Reviewing a minibinder against a DUF551 domain-containing protein

The starting design is a helical minibinder of 66 residues that lays its second helix across strands and a neighboring helix of the target, a DUF551 domain-containing protein from a Magnetococcales bacterium. All structures and outcomes here are computed predictions, and none is a laboratory measurement.

Target sequence: MTQTEQSFKKKTLSELSKQFESWGFTDIRTPHLPEKHLPTRTVSGFHPDMTFKKHNVLFIVEVVSGGVLENDGNFDKWLVYSDRAKDVKGCFWILVPEGCKVEFVSKINDLYINASVHEL

Starting design: MTEKEKLVKALRDKADALIKDPKAEPSDYDNLYAAINLLAAKHGFDANEFIKEHAPELAEKLEELQ

Predicted structure:
């Protein structure tokens, strides 16, 4: 992961965690903010960018800075996160740059990945 | 159609579909609520007020899940 991508994730997840706390989401975990949050638990050896809970429902969250092509190596782990969310009756979110939602939705549908795609 | 009208329609359509779905689970409502909060923060409006105004049946369901 590049230094630029690392900085993007830290900034984005810092802002999101504050918003999520204000909305009543709990048990917020992320490896990108180690001074404030515990790291996420592994899912088949991968660490999601963030997890949180609402009413004991697990949300697994991935945040990306690029389009589908820049994320070609990430779809295998996203299938794993999709399967975990299904198993525990939780939710998997992929947060993508503005303008990228359609291309990500198309790609994950082709790969049978169940996720909610939201633009940042 | 204006951007606000598009958001209202999308909310109503998603809310109606969920309320009518006999297989809908509490996590589906939590997912929708979280998504609306994210959208509301992006566009600078209050999620709870938006839901009460435009999708009152969803607001009632969310209260039941509290």
């Amino acid at each position: 992961m590049t230094q630029t991508e690392q900085s993007f994730k830290k900034k984005t997840l810092s802002e999101l965690s504050k918003q999520f706390e204000s909305w009543g989401f709990t048990d917020i975990r992320t490896p990108h903010l180690p001074e404030k949050h515990l790291p996420t638990r592994t899912v088949s050896g991968f660490h999601p960018d963030m997890t949180f809970k609402k009413h004991n429902v697990l949300f697994i969250v991935e945040v990306v800075s690029g389009g589908v092509l820049e994320n070609d190596g990430n779809f295998d782990k996203w299938l794993v996160y999709s399967d975990r969310a299904k198993d525990v009756k939780g939710c998997f979110w992929i947060l993508v740059p503005e303008g990228c939602k359609v291309e990500f939705v198309s790609k994950i549908n082709d790969l049978y990945i169940n996720a909610s795609v939201h633009e940042l | 159609m204006t951007e606000k009208e598009k958001l209202v329609k999308a909310l109503r359509d998603k809310a109606d579909a969920l309320i009518k779905d006999p297989k809908a689970e509490p996590s589906d409502y939590d997912n929708l609520y979280a998504a609306i909060n994210l959208l509301a923060a992006k566009h600078g409006f209050d999620a709870n007020e938006f839901i009460k105004e435009h999708a009152p049946e969803l607001a009632e369901k969310l209260e039941e899940l509290q």

At one end of that helix, binder Ser27 touches target Val57 and hydrogen bonds to the backbone of Lys89, while binder Asp30 lies against target Lys54, His55 and Phe59, bonding to the histidine. Binder Asn31 rests on target Cys91 and hydrogen bonds to Trp93 and Ser116. In the middle, binder Ala34 sits among the rings of target Phe25, Phe59 and Trp93. Binder Asn37, Leu38 and Ala41 then meet target Trp23, with Leu38 also reaching His118, and binder Lys42 forms a salt bridge with target Glu119.

Each candidate changes the parent sequence, meaning the best binder so far, and is compared with it.

The first candidate's changes, E25K, L65K and Q66R, seem to hurt predicted binding. Binder Glu25, in a loop, grazes target Lys89, and Leu65 and Gln66 at the binder's tail graze target His55. The variant has no reliable placement on the target. Added positive charge may suit this lysine-bearing edge poorly.

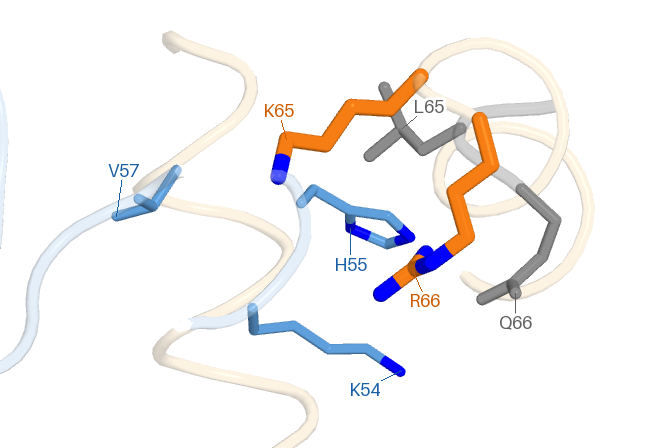
Q66R and L65K, laid onto the parent's pose near target Lys54, His55 and Val57, with old side chains gray, new ones orange and target residues blue. Only one of the repeated predictions is pictured each time, with dashes for its possible hydrogen bonds; the description keeps to bonds found in a majority of the models.

With S27W, N31F and N37I, predicted affinity declines from the parent sequence. The side chains that bonded to target Lys89, Trp93 and Ser116 give way to bulky rings, and the docking becomes uncertain. Lost hydrogen bonds and crowding are both plausible causes.

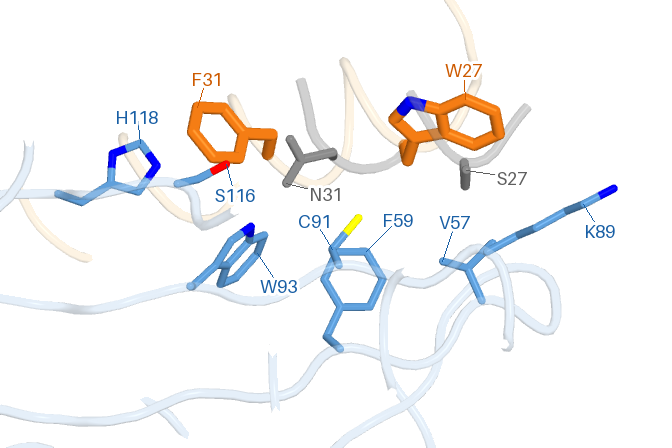
N31F and S27W near target Val57, Lys89, Cys91, Trp93 and Ser116.

Together, D30N, N31P and K42R appear to impair modelled binding severely. No dependable complex emerges. Proline cannot make Asn31's bonds to target Trp93 and Ser116 and tends to break helices, so it is a likelier culprit than the two milder changes.

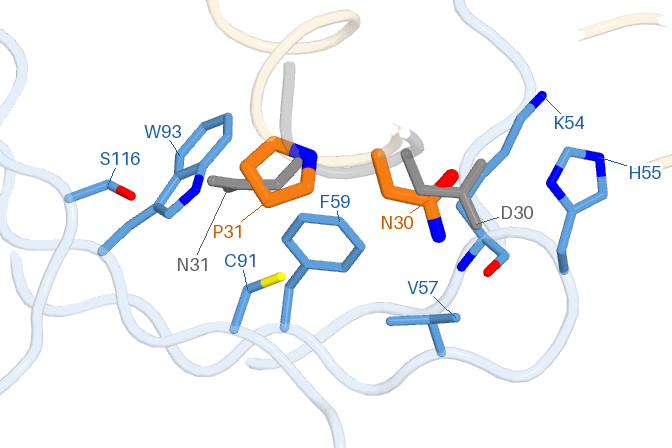
D30N and N31P, laid onto the parent's pose beside target His55, Trp93 and Ser116.

The N37I variant is predicted to bind the target worse. Binder Asn37 lies against target Trp23, and isoleucine alone is enough to unsettle the modelled complex. A hydrophobic residue might seem natural beside tryptophan, but its branched shape may fit poorly here.

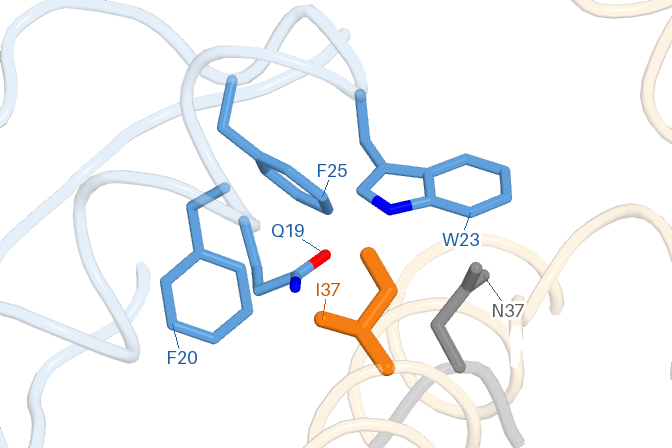
N37I beside target Gln19, Phe20, Trp23 and Phe25.

Combining S27L, N37S and L65A seems to hurt in the prediction. Leucine cannot repeat Ser27's bond to target Lys89, and the shorter serine and alanine offer less surface to target Trp23 and His55. With the binding mode unresolved, these remain possible explanations.

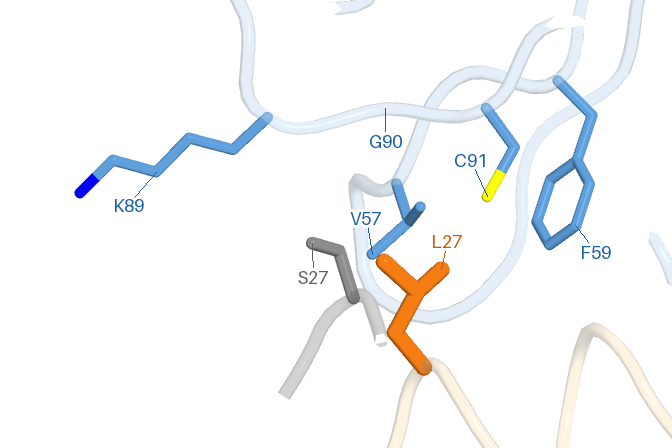
S27L near target Val57, Lys89, Gly90 and Cys91.

For R12Y, D30L and L65V, predicted affinity improves greatly over the parent sequence. Binder Leu30 gives up aspartate's hydrogen bond to target His55 and nestles against Lys54, His55 and Val57. Position 12, in the first helix, stays off the interface; Val65 makes no lasting contact, but binder Gln66 now settles against target His55. Leucine plausibly suits the nonpolar parts of this patch and avoids burying a charge, though its share of the gain is not isolated. All three changes carry forward.

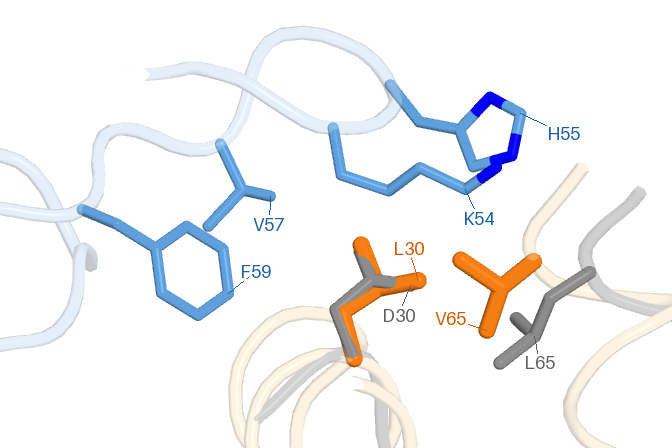
D30L and L65V with target Lys54, His55, Val57 and Phe59.

The set L30E, N31Q and L38D appears to weaken predicted binding sharply. Acids replace the leucines that covered target Val57, Trp23 and His118, and glutamine lengthens the side chain bonded to target Trp93 and Ser116. The complex is no longer well defined, perhaps because charges are costly to bury there.

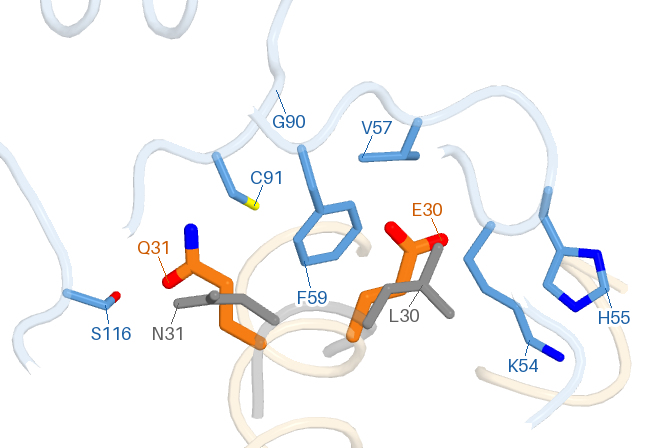
N31Q and L30E, laid onto the parent's pose near target Lys54, Val57, Cys91 and Ser116.

The S27P, A34R and A35Y variant probably binds far worse, according to the model, which finds no convincing fit. Ala34 sat among target Phe25, Phe59 and Trp93, with likely little room for arginine. Tyrosine adds bulk where Ala35 brushed target Trp93 and His118, and proline replaces the serine beside target Val57.

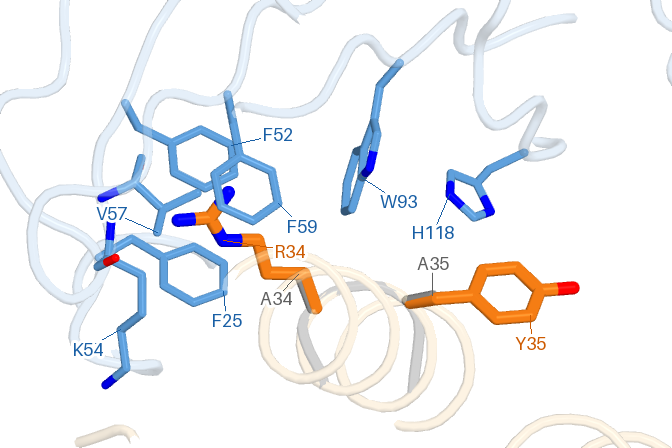
A34R and A35Y, laid onto the parent's pose near target Phe25, Phe59, Trp93 and His118.

Changing S27D, L30W and N31I seems to hurt predicted binding badly, and leaves the binder's position in doubt. Aspartate brings a charge next to target Val57, tryptophan may overfill Leu30's site, and isoleucine cannot hydrogen bond to target Trp93 or Ser116.

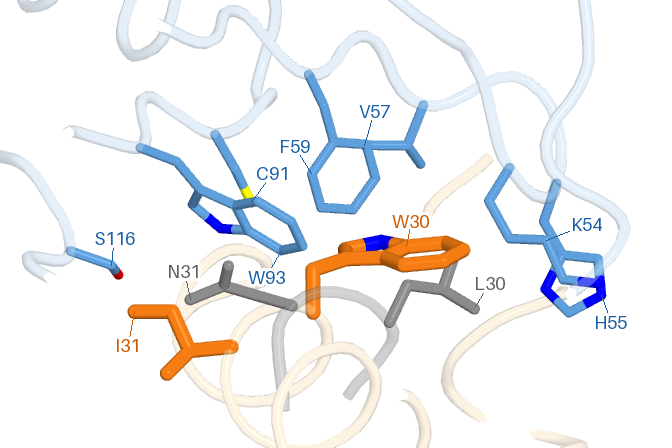
L30W and N31I near target His55, Val57, Trp93 and Ser116.

With L30F, N37Y and Q66T, expected affinity falls steeply from the parent sequence. Rings replace the side chains against target Val57 and Trp23, and threonine shortens the one on target His55. No trustworthy arrangement results, hinting that added aromatic bulk is hard to accommodate.

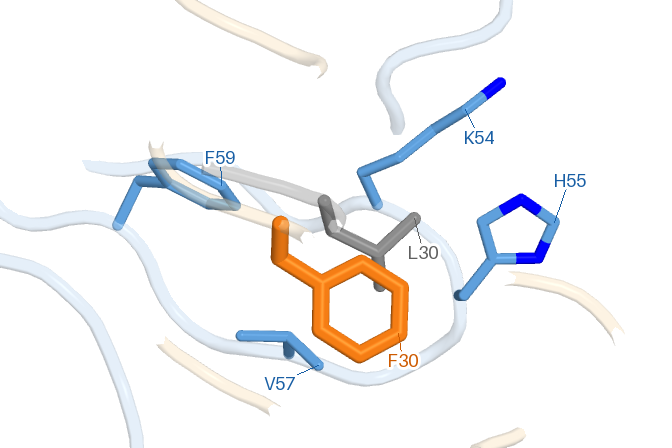
L30F beside target Lys54, His55, Val57 and Phe59.

A59K appears to improve predicted binding. Neither alanine nor lysine at this site in the fourth helix keeps contact with the target. Elsewhere, binder Tyr33 and Lys42 gain hydrogen bonds to the backbones of target Trp23 and Glu119, respectively, while Ser27 eases off target Val57. The effect is presumably indirect, through a shift in how the binder sits. Lys59 joins the parent sequence.

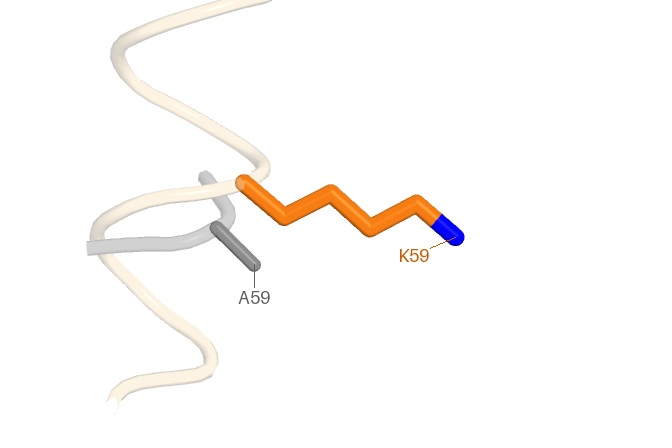
A59K, with no target residue close enough to draw.

The L11V variant is expected to bind far worse. Position 11, in the first helix, is off the interface with either residue, yet both newly gained backbone bonds vanish and binder Ser27 returns to target Val57. Valine is smaller and less suited to helices, so it may weaken the support behind the binding helix.

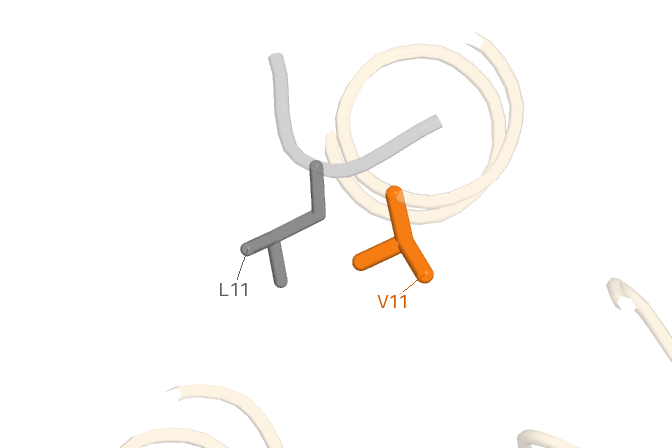
L11V, with no target residue nearby.

Together, L7A, D28E and I36G seem to do major harm to predicted binding. None of these sites holds onto the target before or after, but binder Leu38 loses its contact with target Trp93. Glycine in the middle of the binding helix could loosen it.

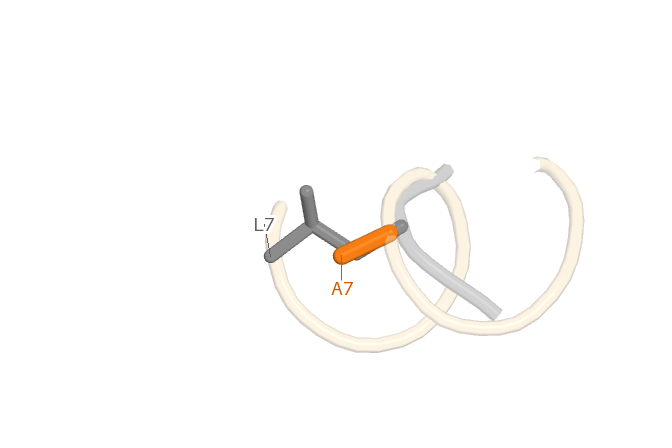
L7A, with no target residue in range.

For S27L, A34N and N37H, computed affinity drops far below that of the parent sequence, and the docking is unresolved. Asparagine puts a larger, polar group in Ala34's aromatic pocket, a likely mismatch. Leucine enlarges a residue that only skimmed target Val57 and the Lys89 loop, and histidine alters the contact with target Trp23.

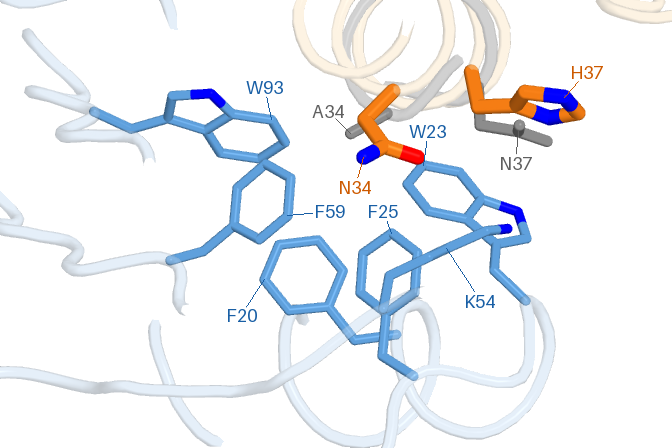
A34N and N37H among target Trp23, Phe25, Phe59 and Trp93.

E25D appears to have essentially no effect on predicted binding. Both acids only graze target Lys89, so side-chain length seems unimportant in this loop. The parent sequence keeps Glu25.

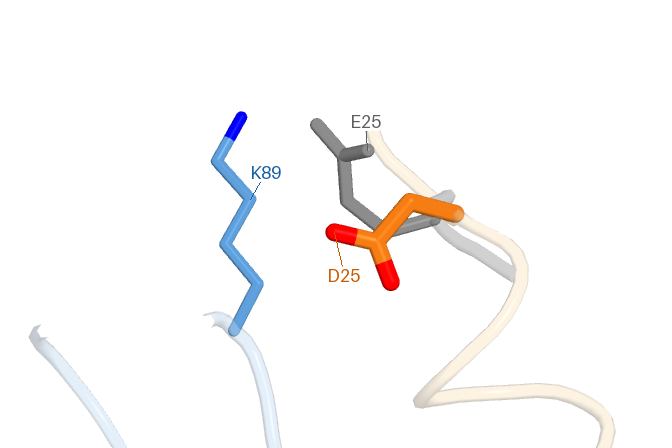
E25D beside target Lys89.

The L7A, K14R and K52E variant binds the target better, the model suggests. These sites in the first and third helices have no sustained target contact in either form, and the contacts do not explain the gain. All three changes are kept. L7A is evidently tolerable in this company, which shifts suspicion for the earlier loss toward D28E or I36G.

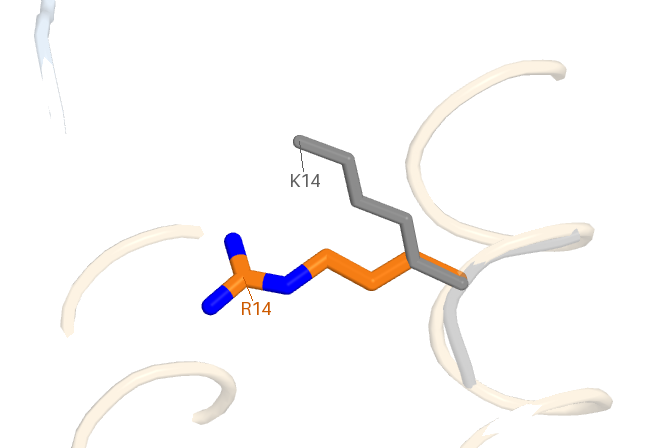
K14R, with no target residue close enough to show.

The L11V, I36G and K61R changes seem to hurt considerably in the model. All lie off the interface, yet binder Lys42 loses its bond to the backbone of target Glu119. L11V was already damaging alone, so this says little about the other two.

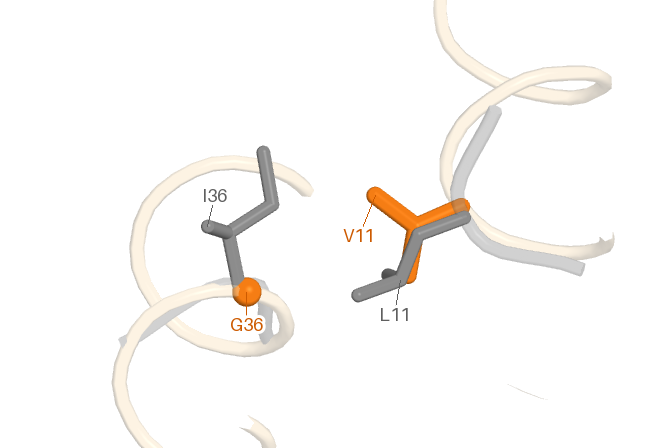
L11V and I36G, with no target residue nearby.

With D28E, I36G and K61R, predicted affinity declines sharply from the parent sequence. None of them engages the target directly. Binder Ala41 gains contact with target Trp23, but Lys42 again loses its backbone bond. Every candidate containing I36G fares much worse, consistent with a less stable helix, although the change is never tested alone.

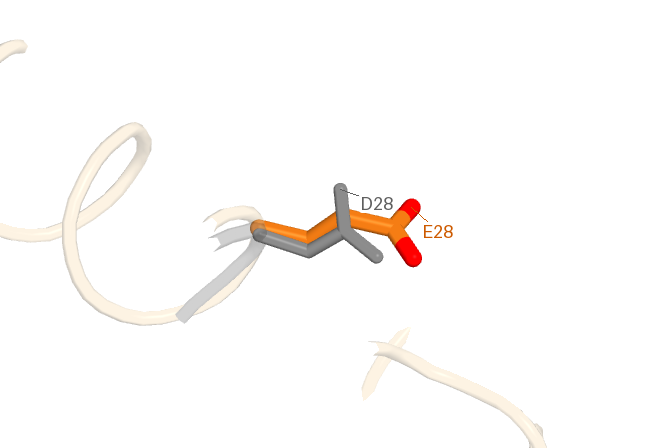
D28E, with no target residue in range.

D28E, H43K and A55M appear to impair predicted binding heavily. These two second-helix sites and one loop site stay clear of the target, but the interface shifts. Binder Ser27 trades target Gly90 for Val57, Leu30 leaves target Phe59, and Tyr33 loses its bond to target Trp23. D28E again accompanies a large loss, though never in isolation.

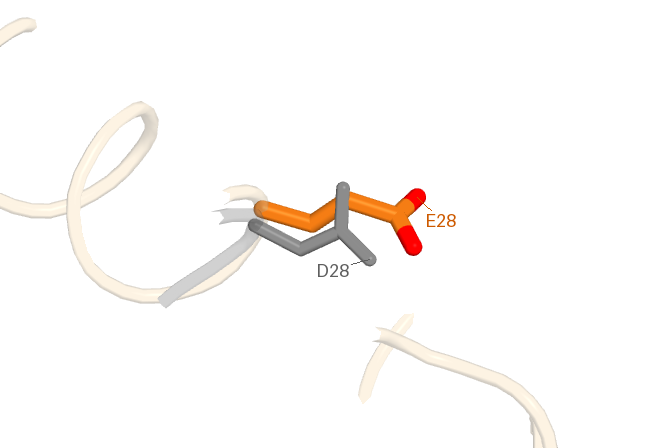
D28E, with no target residue close enough to draw.

The best design overall carries L7A, R12Y, K14R, D30L, K52E, A59K and L65V. It is predicted to bind far better than the start, with a confidently modelled interface.

Final design: MTEKEKAVKALYDRADALIKDPKAEPSDYLNLYAAINLLAAKHGFDANEFIEEHAPELKEKLEEVQ

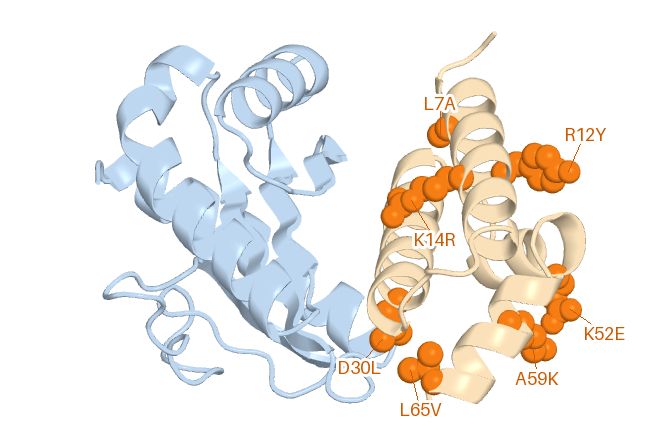
The whole final complex, with the target pale blue, the binder pale orange and side chains that differ from the start as orange spheres.

The predictions favor a well-supported helix covering the target's aromatic patch. At binder position 30 they favor a medium aliphatic side chain, leucine, against target Lys54, His55, Val57 and Phe59. Asn31 supplies hydrogen bonds to target Trp93 and Ser116, and small alanines at 34 and 35 fit against the target's rings. Binder Tyr33, Asn37 and Leu38 surround target Trp23, with the tyrosine bonding to its backbone and the leucine also covering Trp93 and His118. At the edges, binder Lys42 bonds to the backbones of target Glu119 and Leu120, Ser27 rests on target Gly90, and Val65 and Gln66 meet target His55.

The predictions argue most directly against isoleucine at binder position 37 and valine at 11. Evidence from combined changes also discourages replacing Asn31, putting acids or large rings at 30, enlarging Ala34, charging Leu38, adding positive charge at the edge near target Lys89 and His55, and placing proline or glycine in the binding helix. Positions away from the target deserve equal care, since changes there move predicted binding in both directions.